The starting design was an antibody Fv modelled against a limonene-1,2-epoxide hydrolase domain-containing protein from Pseudomonadota. It straddled one target helix, with the heavy-chain loops along one side and light-chain CDR-L1 reaching across to a neighbouring strand and the C-terminal helix. Nothing here was measured; the structures and binding effects are all computational predictions.

Target sequence: MTRAPFDIIREFLDAWSTGPEPLEKAIRDLFRADTEWINMGLSKTVGPDQALAMGAKFEAAMGYAKITVETLHIAANGNVVLTERMDRLIAADGREIGAFALAGIFELDHDGKLIRWRDYTDPSAVAAIRGH

Starting Fv: VH: QVQLVQSGAEVKKPGASVKVSCKASGYNFKKYAMEWVRQAPRQGLEWMGEIGPSFVPPRLNQKFKDRVTMTRDTSTSTVYMELSSLRSEDTAVYYCARDRGLHGFDYWGQGTLVTVSS VL: DIVMTQTPLSLSVTPGQPASISCRSSQSLREFLFFKLLYWYLHKPGQPPQLLIYEVSKRASGVPDRFSGSGSGTDFTLKISRVEAEDVGVYYCMQFLQDPLTFGGGTKVEIK

Folding the sequences together gives this model.
């Protein structure tokens, strides 16, 4: 019944590349009402509604149609999953608007739901994409 | 070109409700949120809330939470704001505005005057 | 709520002279994903508000270069290098960092 934390997070990250409706479902399935999603030094949301609202505002501001997530490394230690990723903002015509490397820490509860998600990235990479 | 066209002026009695529409054209309606801002006579601008895009529930100013309902109809590219239990201090011009994400409210409707009087 | 305080409440300006409007937030406006969430709007009589400045200092499309914005933390300024008749109206700052989104009380600019 309980999927391994590694598989839960791998599948969650893969959903980001498939489009907005599968992504919304993935967020609502994984997040608790109190889940903290923290982009360190940049933003924080609590729960799935705030996460979806933040994503929509970022998408509108940056002009992308989807984010693709390339997982470079992933490892689990119990209910904590550690990732290294390359996230890419992709325009409707397929052009890459920008890319940023990040490391993410996912803390799951015993039911496989997300307690906290912390992403760490180079702030200058985010600033460079905005400067477009 | 982006255009937001609002419904016409309304006169209401205290305790009634009003529903203001805002029809969008000239852009991908589903991609952007819509804001509602009002201005009472001789007063400044006051944010009422935000609706959209799809799958995102409205975010409402707590001042109005129990009295305001915001809805969208994507088939007509129209947003609605309904304010209930009207009071005289709700007399104001109500604006819709497109939220260009974090770049601000770049296009505004023409405004809808709502007058609440006995 | 973040309170936005504007000064002065009104300005009467001779055409061609500069104007300066101050906006102070009740708490520091930290960046969100490097977006600086302070905005300026102009509300001309008989028209809807229009966006002048976003992200503290960036001019919106079609806004003349006589308008400039600056500031950080809690203190922000809008400057008009040479006021023209078309600049008459009420100027509002707005913060977008925290719900509820809040506007300053407005600064009325008139031609003397």
């Amino acid at each position: 019944m309980t999927r391994a934390p590694f598989d839960i997070i791998r599948e969650f990250l893969d959903a980001w590349s498939t489009g907005p409706e599968p992504l919304e479902k993935a967020i609502r399935d994984l997040f608790r009402a109190d889940t903290e999603w923290i982009n360190m030094g940049l933003s924080k949301t609590v729960g799935p509604d705030q996460a979806l609202a933040m994503g929509a505002k970022f998408e509108a501001a940056m002009g992308y149609a989807k984010i693709t997530v390339e997982t470079l490394h992933i490892a689990a230690n119990g209910n904590v999953v550690l990732t290294e990723r390359m996230d890419r903002l992709i325009a409707a015509d397929g052009r890459e608007i920008g890319a940023f490397a990040l490391a993410g820490i996912f803390e799951l509860d015993h039911d496989g739901k997300l307690i906290r998600w912390r992403d760490y990235t180079d702030p200058s990479a985010v600033a460079a994409i905005r400067g477009h | 070109q982006v255009q937001l066209v609002q419904s016409g002026a309304e006169v209401k009695k205290p305790g009634a409700s009003v529903k203001v529409s805002c029809k969008a054209s000239g852009y991908n309606f589903k991609k952007y949120a819509m804001e509602w801002v009002r201005q009472a006579p001789r007063q400044g601008l006051e944010w009422m809330g935000e609706i959209g895009p799809s799958f995102v529930p409205p975010r409402l100013n707590q001042k109005f939470k129990d009295r305001v309902t915001m809805t969208r109809d994507t088939s007509t590219s129209t947003v609605y704001m309904e304010l209930s239990s009207l009071r005289s201090e709700d007399t104001a011009v109500y604006y819709c505005a497109r939220d260009r994400g974090l770049h601000g409210f770049d296009y505004w409707g023409q405004g809808t005057l709502v007058t609440v009087s006995s | 709520d973040i309170v936005m305080t504007q000064t002065p409440l009104s300005l009467s300006v001779t055409p061609g002279q500069p104007a300066s409007i101050s906006c102070r937030s009740s708490q520091s406006l930290r960046e969100f994903l490097f977006f600086k969430l302070l905005y300026w709007y102009l509300h001309k009589p008989g028209q809807p508000p229009q966006l002048l400045i976003y992200e503290v200092s960036k001019r919106a499309s079609g806004v003349p270069d006589r308008f400039s914005g600056s500031g950080s933390g809690t203190d922000f300024t809008l400057k008009i290098s040479r006021v023209e008749a078309e600049d008459v109206g009420v100027y509002y700052c707005m913060q977008f960092l925290q719900d509820p989104l809040t506007f300053g009380g407005g600064t009325k600019v008139e031609i003397k």

Numbering is sequential along each chain, not by an antibody scheme. Target K57, on the central helix, formed salt bridges with heavy-chain E35, E50 and D99. Light-chain F32, L33, F34 and F35 covered a largely hydrophobic patch beside it, and light-chain L33 made a backbone-to-backbone hydrogen bond with target L42. Each mutant was compared with the current lead, initially this design.

The first mutant was heavy-chain R100E + light-chain K58G. The arginine had no consistent target partner, while the lysine sat near the like-charged target R130. The pair was predicted to bind far worse and was dropped. The mutant could not be placed reliably on the target, so there were no contacts to explain the loss or assign it to either substitution.

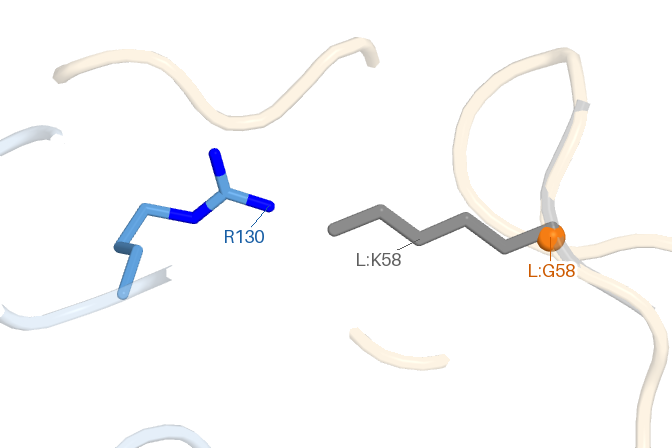
Light-chain K58G near target R130, overlaid on the earlier pose, with the old side chain in gray, the new residue in orange and the target in blue. Dashes in these pictures mark polar contacts in a single prediction; the text follows the consensus of the predictions, so the two can differ.

Heavy-chain L102F changed a CDR-H3 leucine that rested against target K57. It was expected to enhance affinity greatly and became the current lead. The phenylalanine kept the K57 contact and also reached target F58, suggesting that a larger, aromatic side chain filled this hydrophobic surface better. Nearby contacts rearranged too: light-chain L33 moved from target F58 to M54, and heavy-chain E35 lost its salt bridge.

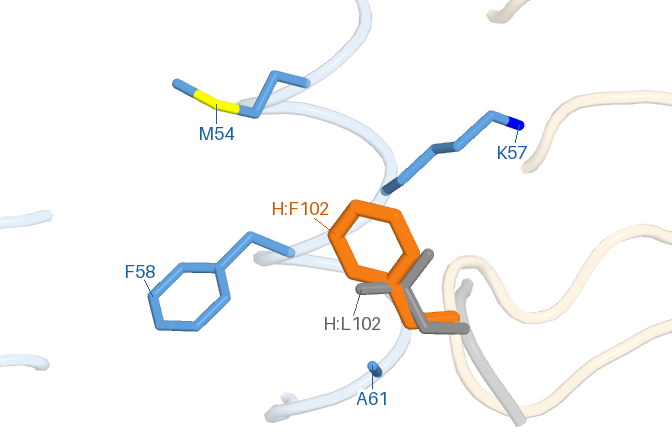
Heavy-chain L102F with target M54, K57, F58 and A61.

Light-chain F34I replaced a ring lying against target L42, P123, V126 and R130. Predicted binding hardly moved, and the substitution was not kept. Isoleucine contacted target V126, A127 and R130, and its backbone hydrogen-bonded to R130. An aromatic ring was apparently dispensable here.

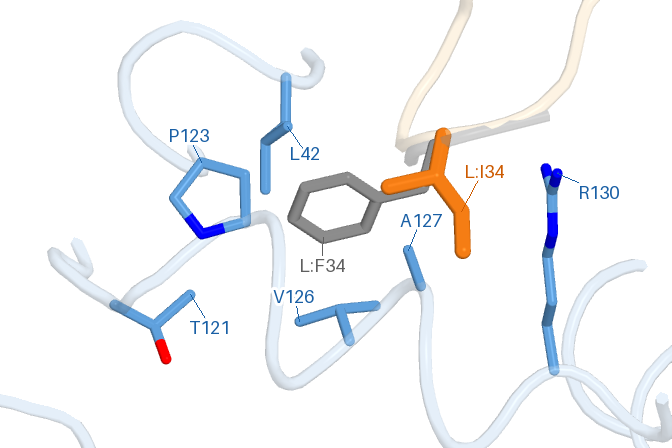
Light-chain F34I with target L42, P123, V126, A127 and R130.

Next door, light-chain F35V altered a phenylalanine touching target F58, A61 and R130. This was expected to hurt badly, so the current lead stood. No dependable bound structure emerged. A plausible inference is that a short, branched valine could not span the surface that the ring had covered.

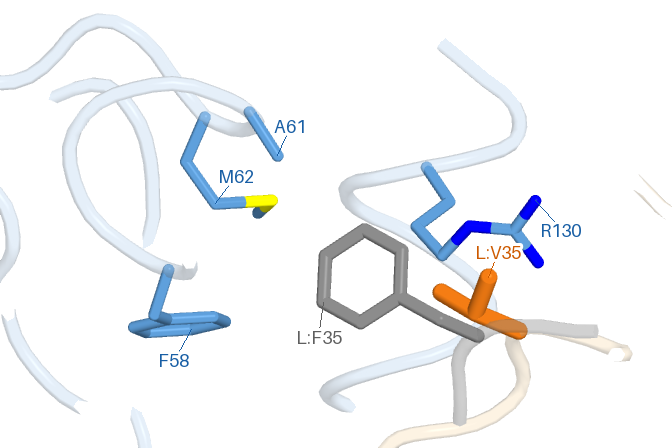
Light-chain F35V with target F58, A61, M62 and R130.

In CDR-H2, heavy-chain F55R exchanged a residue that leaned on target E24 and hydrogen-bonded through its backbone to target R28. The mutant was predicted to bind about as well as the current lead and was set aside. Arginine still touched E24 but lost the hydrogen bond, while heavy-chain K31 gained a salt bridge with target E59. Those changes may have offset each other.

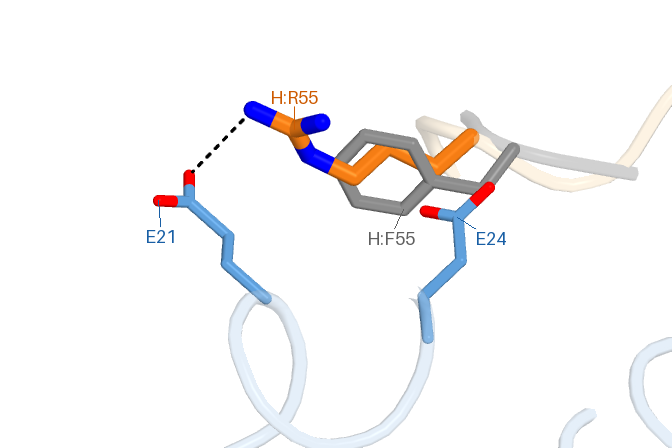
Heavy-chain F55R with target E21 and E24.

Heavy-chain H103M swapped out a histidine in contact with target A61. It was expected neither to help nor to hurt, and histidine stayed. Methionine met the same alanine, which suggested that simple nonpolar contact could stand in for the imidazole.

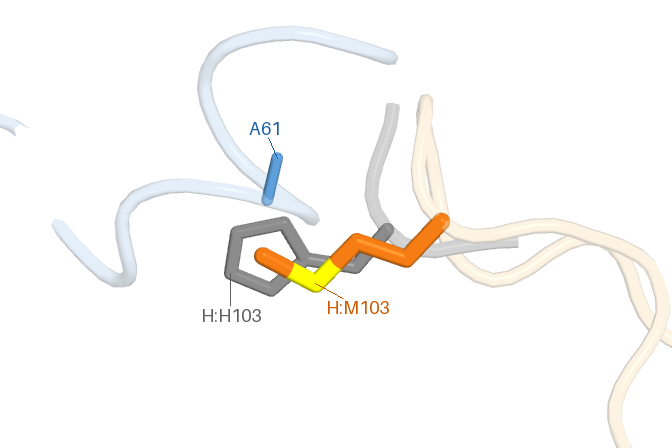
Heavy-chain H103M with target A61.

Light-chain F35Q put an amide in place of the ring that met target F58, A61 and R130. It was expected to reduce affinity sharply and was rejected. Glutamine only grazed target L42, and light-chain L33 lost both its backbone bond to L42 and its contact with target M54. Together with the valine result, this suggested that the phenylalanine both covered hydrophobic surface and held CDR-L1 in position.

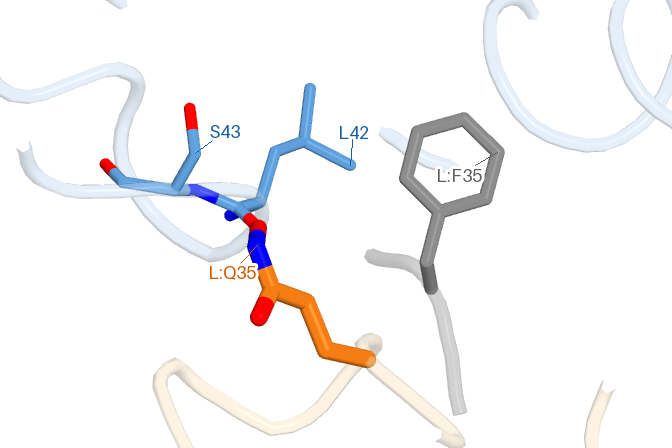
Light-chain F35Q with target L42 and S43, the earlier binder overlaid on the new pose.

Heavy-chain R59N + light-chain F35P changed that same phenylalanine along with an arginine lying close to the positive charge of target K57. The mutant was predicted to bind much worse, and neither substitution was retained. The Fv shifted, asparagine found no regular partner, and proline merely brushed target R130. Light-chain L33 again lost its backbone bond. Losing the ring was a likely contributor, although the two effects were not separated.

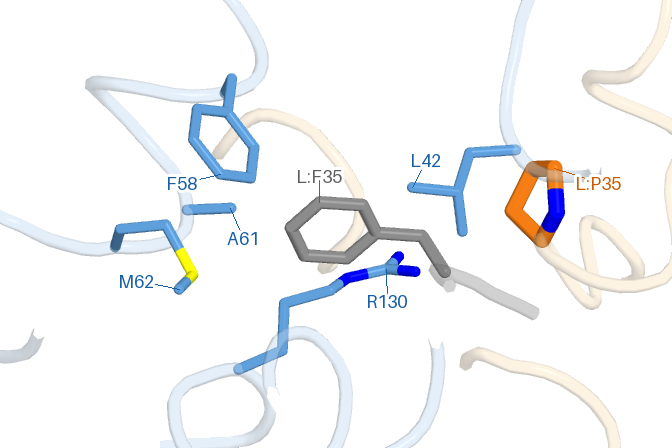
Light-chain F35P with target L42, F58, A61, M62 and R130.

Heavy-chain R100L removed an arginine that, in the current lead, hydrogen-bonded to the backbone of target A60. Expected affinity was essentially unchanged, so arginine remained. Leucine made only glancing contact with target A60 and A61, while heavy-chain F102 gained a backbone hydrogen bond with target K57. The arginine's bond seemed either minor or easily compensated.

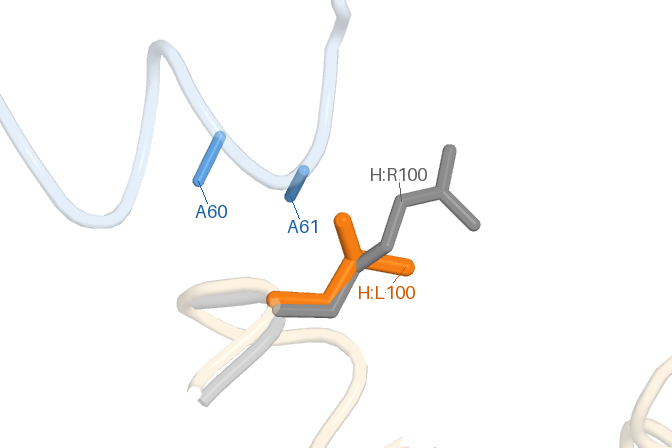
Heavy-chain R100L with target A60 and A61.

Light-chain F32I replaced a ring that sat on target S43 and M54. This substitution was expected to help, and it joined heavy-chain L102F in the current lead. Isoleucine kept only the M54 contact, but heavy-chain E35 recovered its salt bridge with target K57. Heavy-chain F102 also gained contact with target M54 and a backbone bond to K57. The smaller hydrophobe may have let the heavy chain settle more closely on the helix.

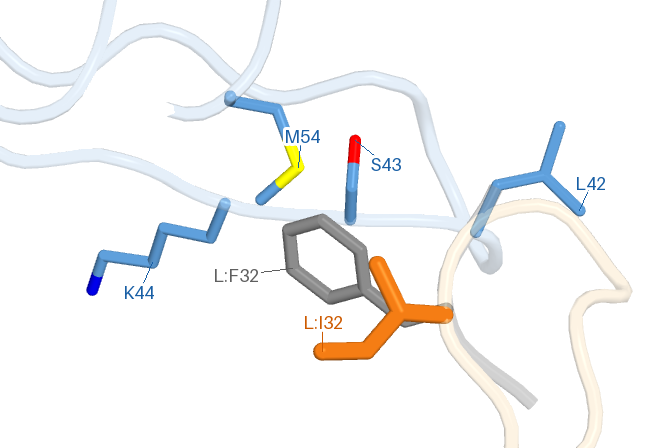
Light-chain F32I with target L42, S43, K44 and M54.

Heavy-chain H103L + light-chain F34G came next. The histidine touched target A61 and hydrogen-bonded to its backbone. The phenylalanine contacted target L42, P123, V126, A127 and R130, with a backbone bond to R130. The double mutant was predicted to bind better, and both substitutions entered the current lead.

Leucine still rested on target A61, and glycine retained just the backbone bond to R130. Heavy-chain K31 gained a salt bridge with target E59 and heavy-chain F102 reached A61, although backbone bonds from CDR-H3 to target K57 and A61 were lost. Glycine may have relaxed CDR-L1, or leucine may have suited the alanine better. Neither was tested alone, so the credit belonged to the pair.

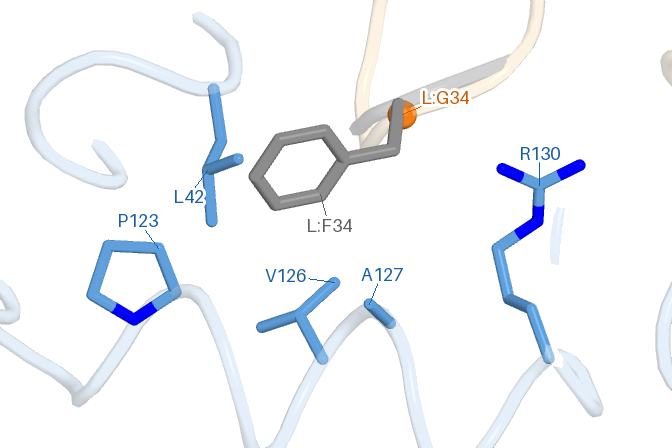
Light-chain F34G with target L42, P123, V126, A127 and R130.

Heavy-chain R100K + light-chain F35P altered the arginine bonded to target A60 and the ring against target F58, A61 and R130. The combination was expected to reduce affinity severely and was discarded. Both new residues only skimmed the target. Light-chain I32 came off target M54, and light-chain L33 lost its bond to target L42 and its contact with S43. This resembled the earlier CDR-L1 disruptions and pointed toward the proline, without clearing the lysine.

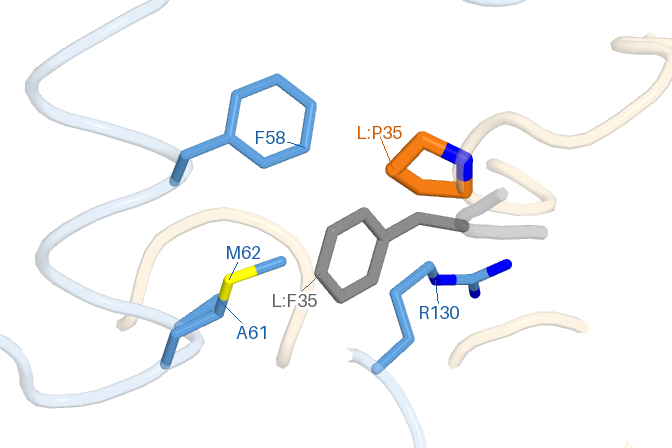
Light-chain F35P with target F58, A61, M62 and R130.

Heavy-chain G101I added a branched side chain where glycine lightly touched target K57, A60 and A61. The mutant was predicted to bind far worse, so glycine was kept. Modelling gave no trustworthy placement, leaving the cause uncertain. There may have been no room so close to the helix, or CDR-H3 may have needed glycine's backbone freedom.

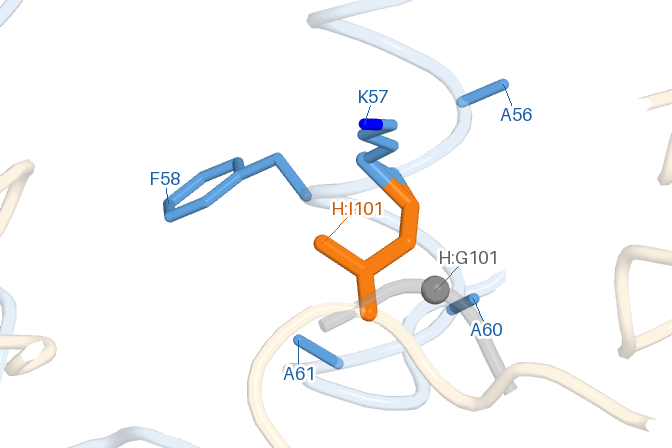
Heavy-chain G101I with target A56, K57, F58, A60 and A61.

In heavy-chain F55R + R100M, the outgoing phenylalanine contacted target E21 and E24 and made a backbone bond to R28, while the outgoing arginine bonded to target A60. The prediction was roughly a tie, and the current lead was retained. The new arginine lay loosely by target E24 and R28, and methionine by A60 and A61. Both sets of original contacts appeared to contribute little.

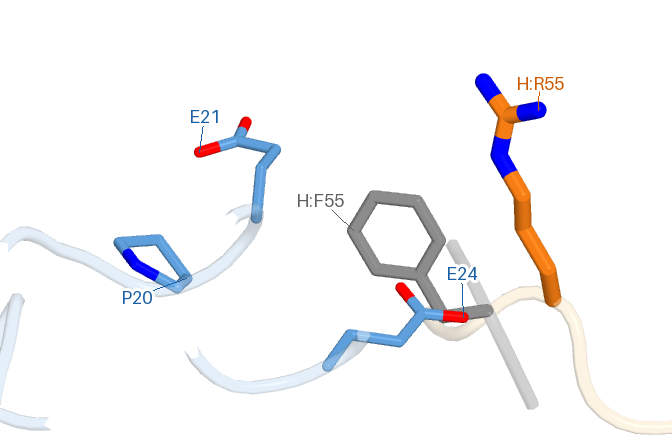
Heavy-chain F55R from the double mutant, with target P20, E21 and E24.

Heavy-chain F55R was also made alone in this background, replacing the same ring on target E21 and E24. No real change in affinity was expected, and it was not adopted. Arginine now formed a salt bridge with E21, but the bond to target R28 disappeared and neighbouring CDR-H2 contacts shuffled. A peripheral salt bridge often barely repays the cost of shedding water, which may have applied here.

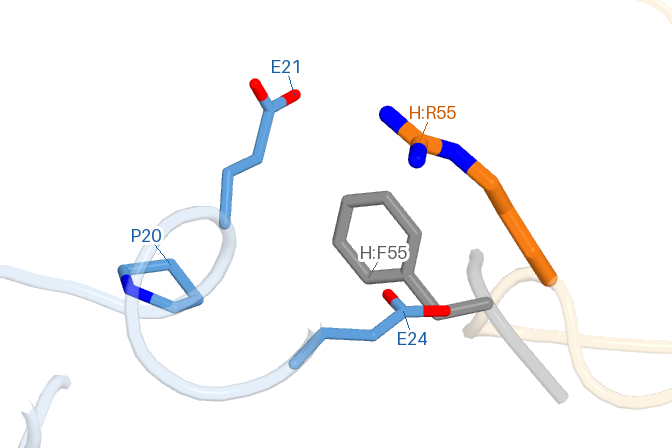
Heavy-chain F55R alone, with target P20, E21 and E24.

The best design overall carried heavy-chain L102F + H103L and light-chain F32I + F34G. It was predicted to bind far better than the start, with a confidently modelled interface.

Final Fv: VH: QVQLVQSGAEVKKPGASVKVSCKASGYNFKKYAMEWVRQAPRQGLEWMGEIGPSFVPPRLNQKFKDRVTMTRDTSTSTVYMELSSLRSEDTAVYYCARDRGFLGFDYWGQGTLVTVSS VL: DIVMTQTPLSLSVTPGQPASISCRSSQSLREILGFKLLYWYLHKPGQPPQLLIYEVSKRASGVPDRFSGSGSGTDFTLKISRVEAEDVGVYYCMQFLQDPLTFGGGTKVEIK

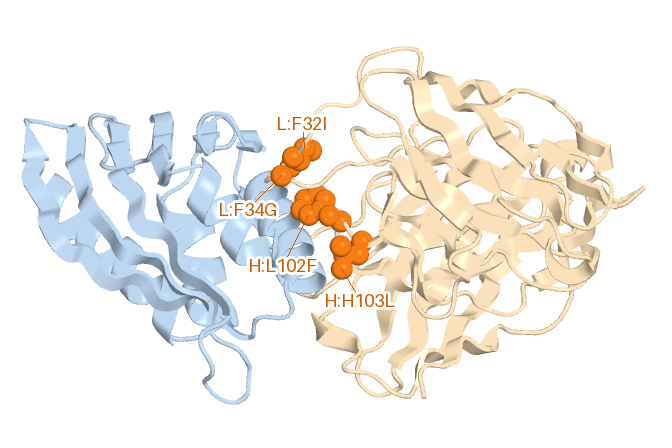
The whole final complex, with the target in pale blue, the binder in pale orange and the side chains that differ from the start as orange spheres.

For this target, the predictions favored aromatic rings at heavy-chain 102 and light-chain 35, both meeting target F58 and A61, with glycine at heavy-chain 101. Around that core they preferred isoleucine to phenylalanine at light-chain 32, and favored heavy-chain L103 and light-chain G34 as a pair. The best model also kept acidic heavy-chain E50 and D99 against target K57, light-chain E55 against target R130, and the light-chain L33 backbone against target L42, although none of those positions was varied.

Heavy-chain 55 accepted arginine and heavy-chain 100 accepted leucine or methionine, with no predicted gain. The changes to avoid, on these predictions, were valine, glutamine or proline at light-chain 35 (proline tested only in pairs), a bulky residue such as isoleucine at heavy-chain 101, and the combination heavy-chain R100E + light-chain K58G.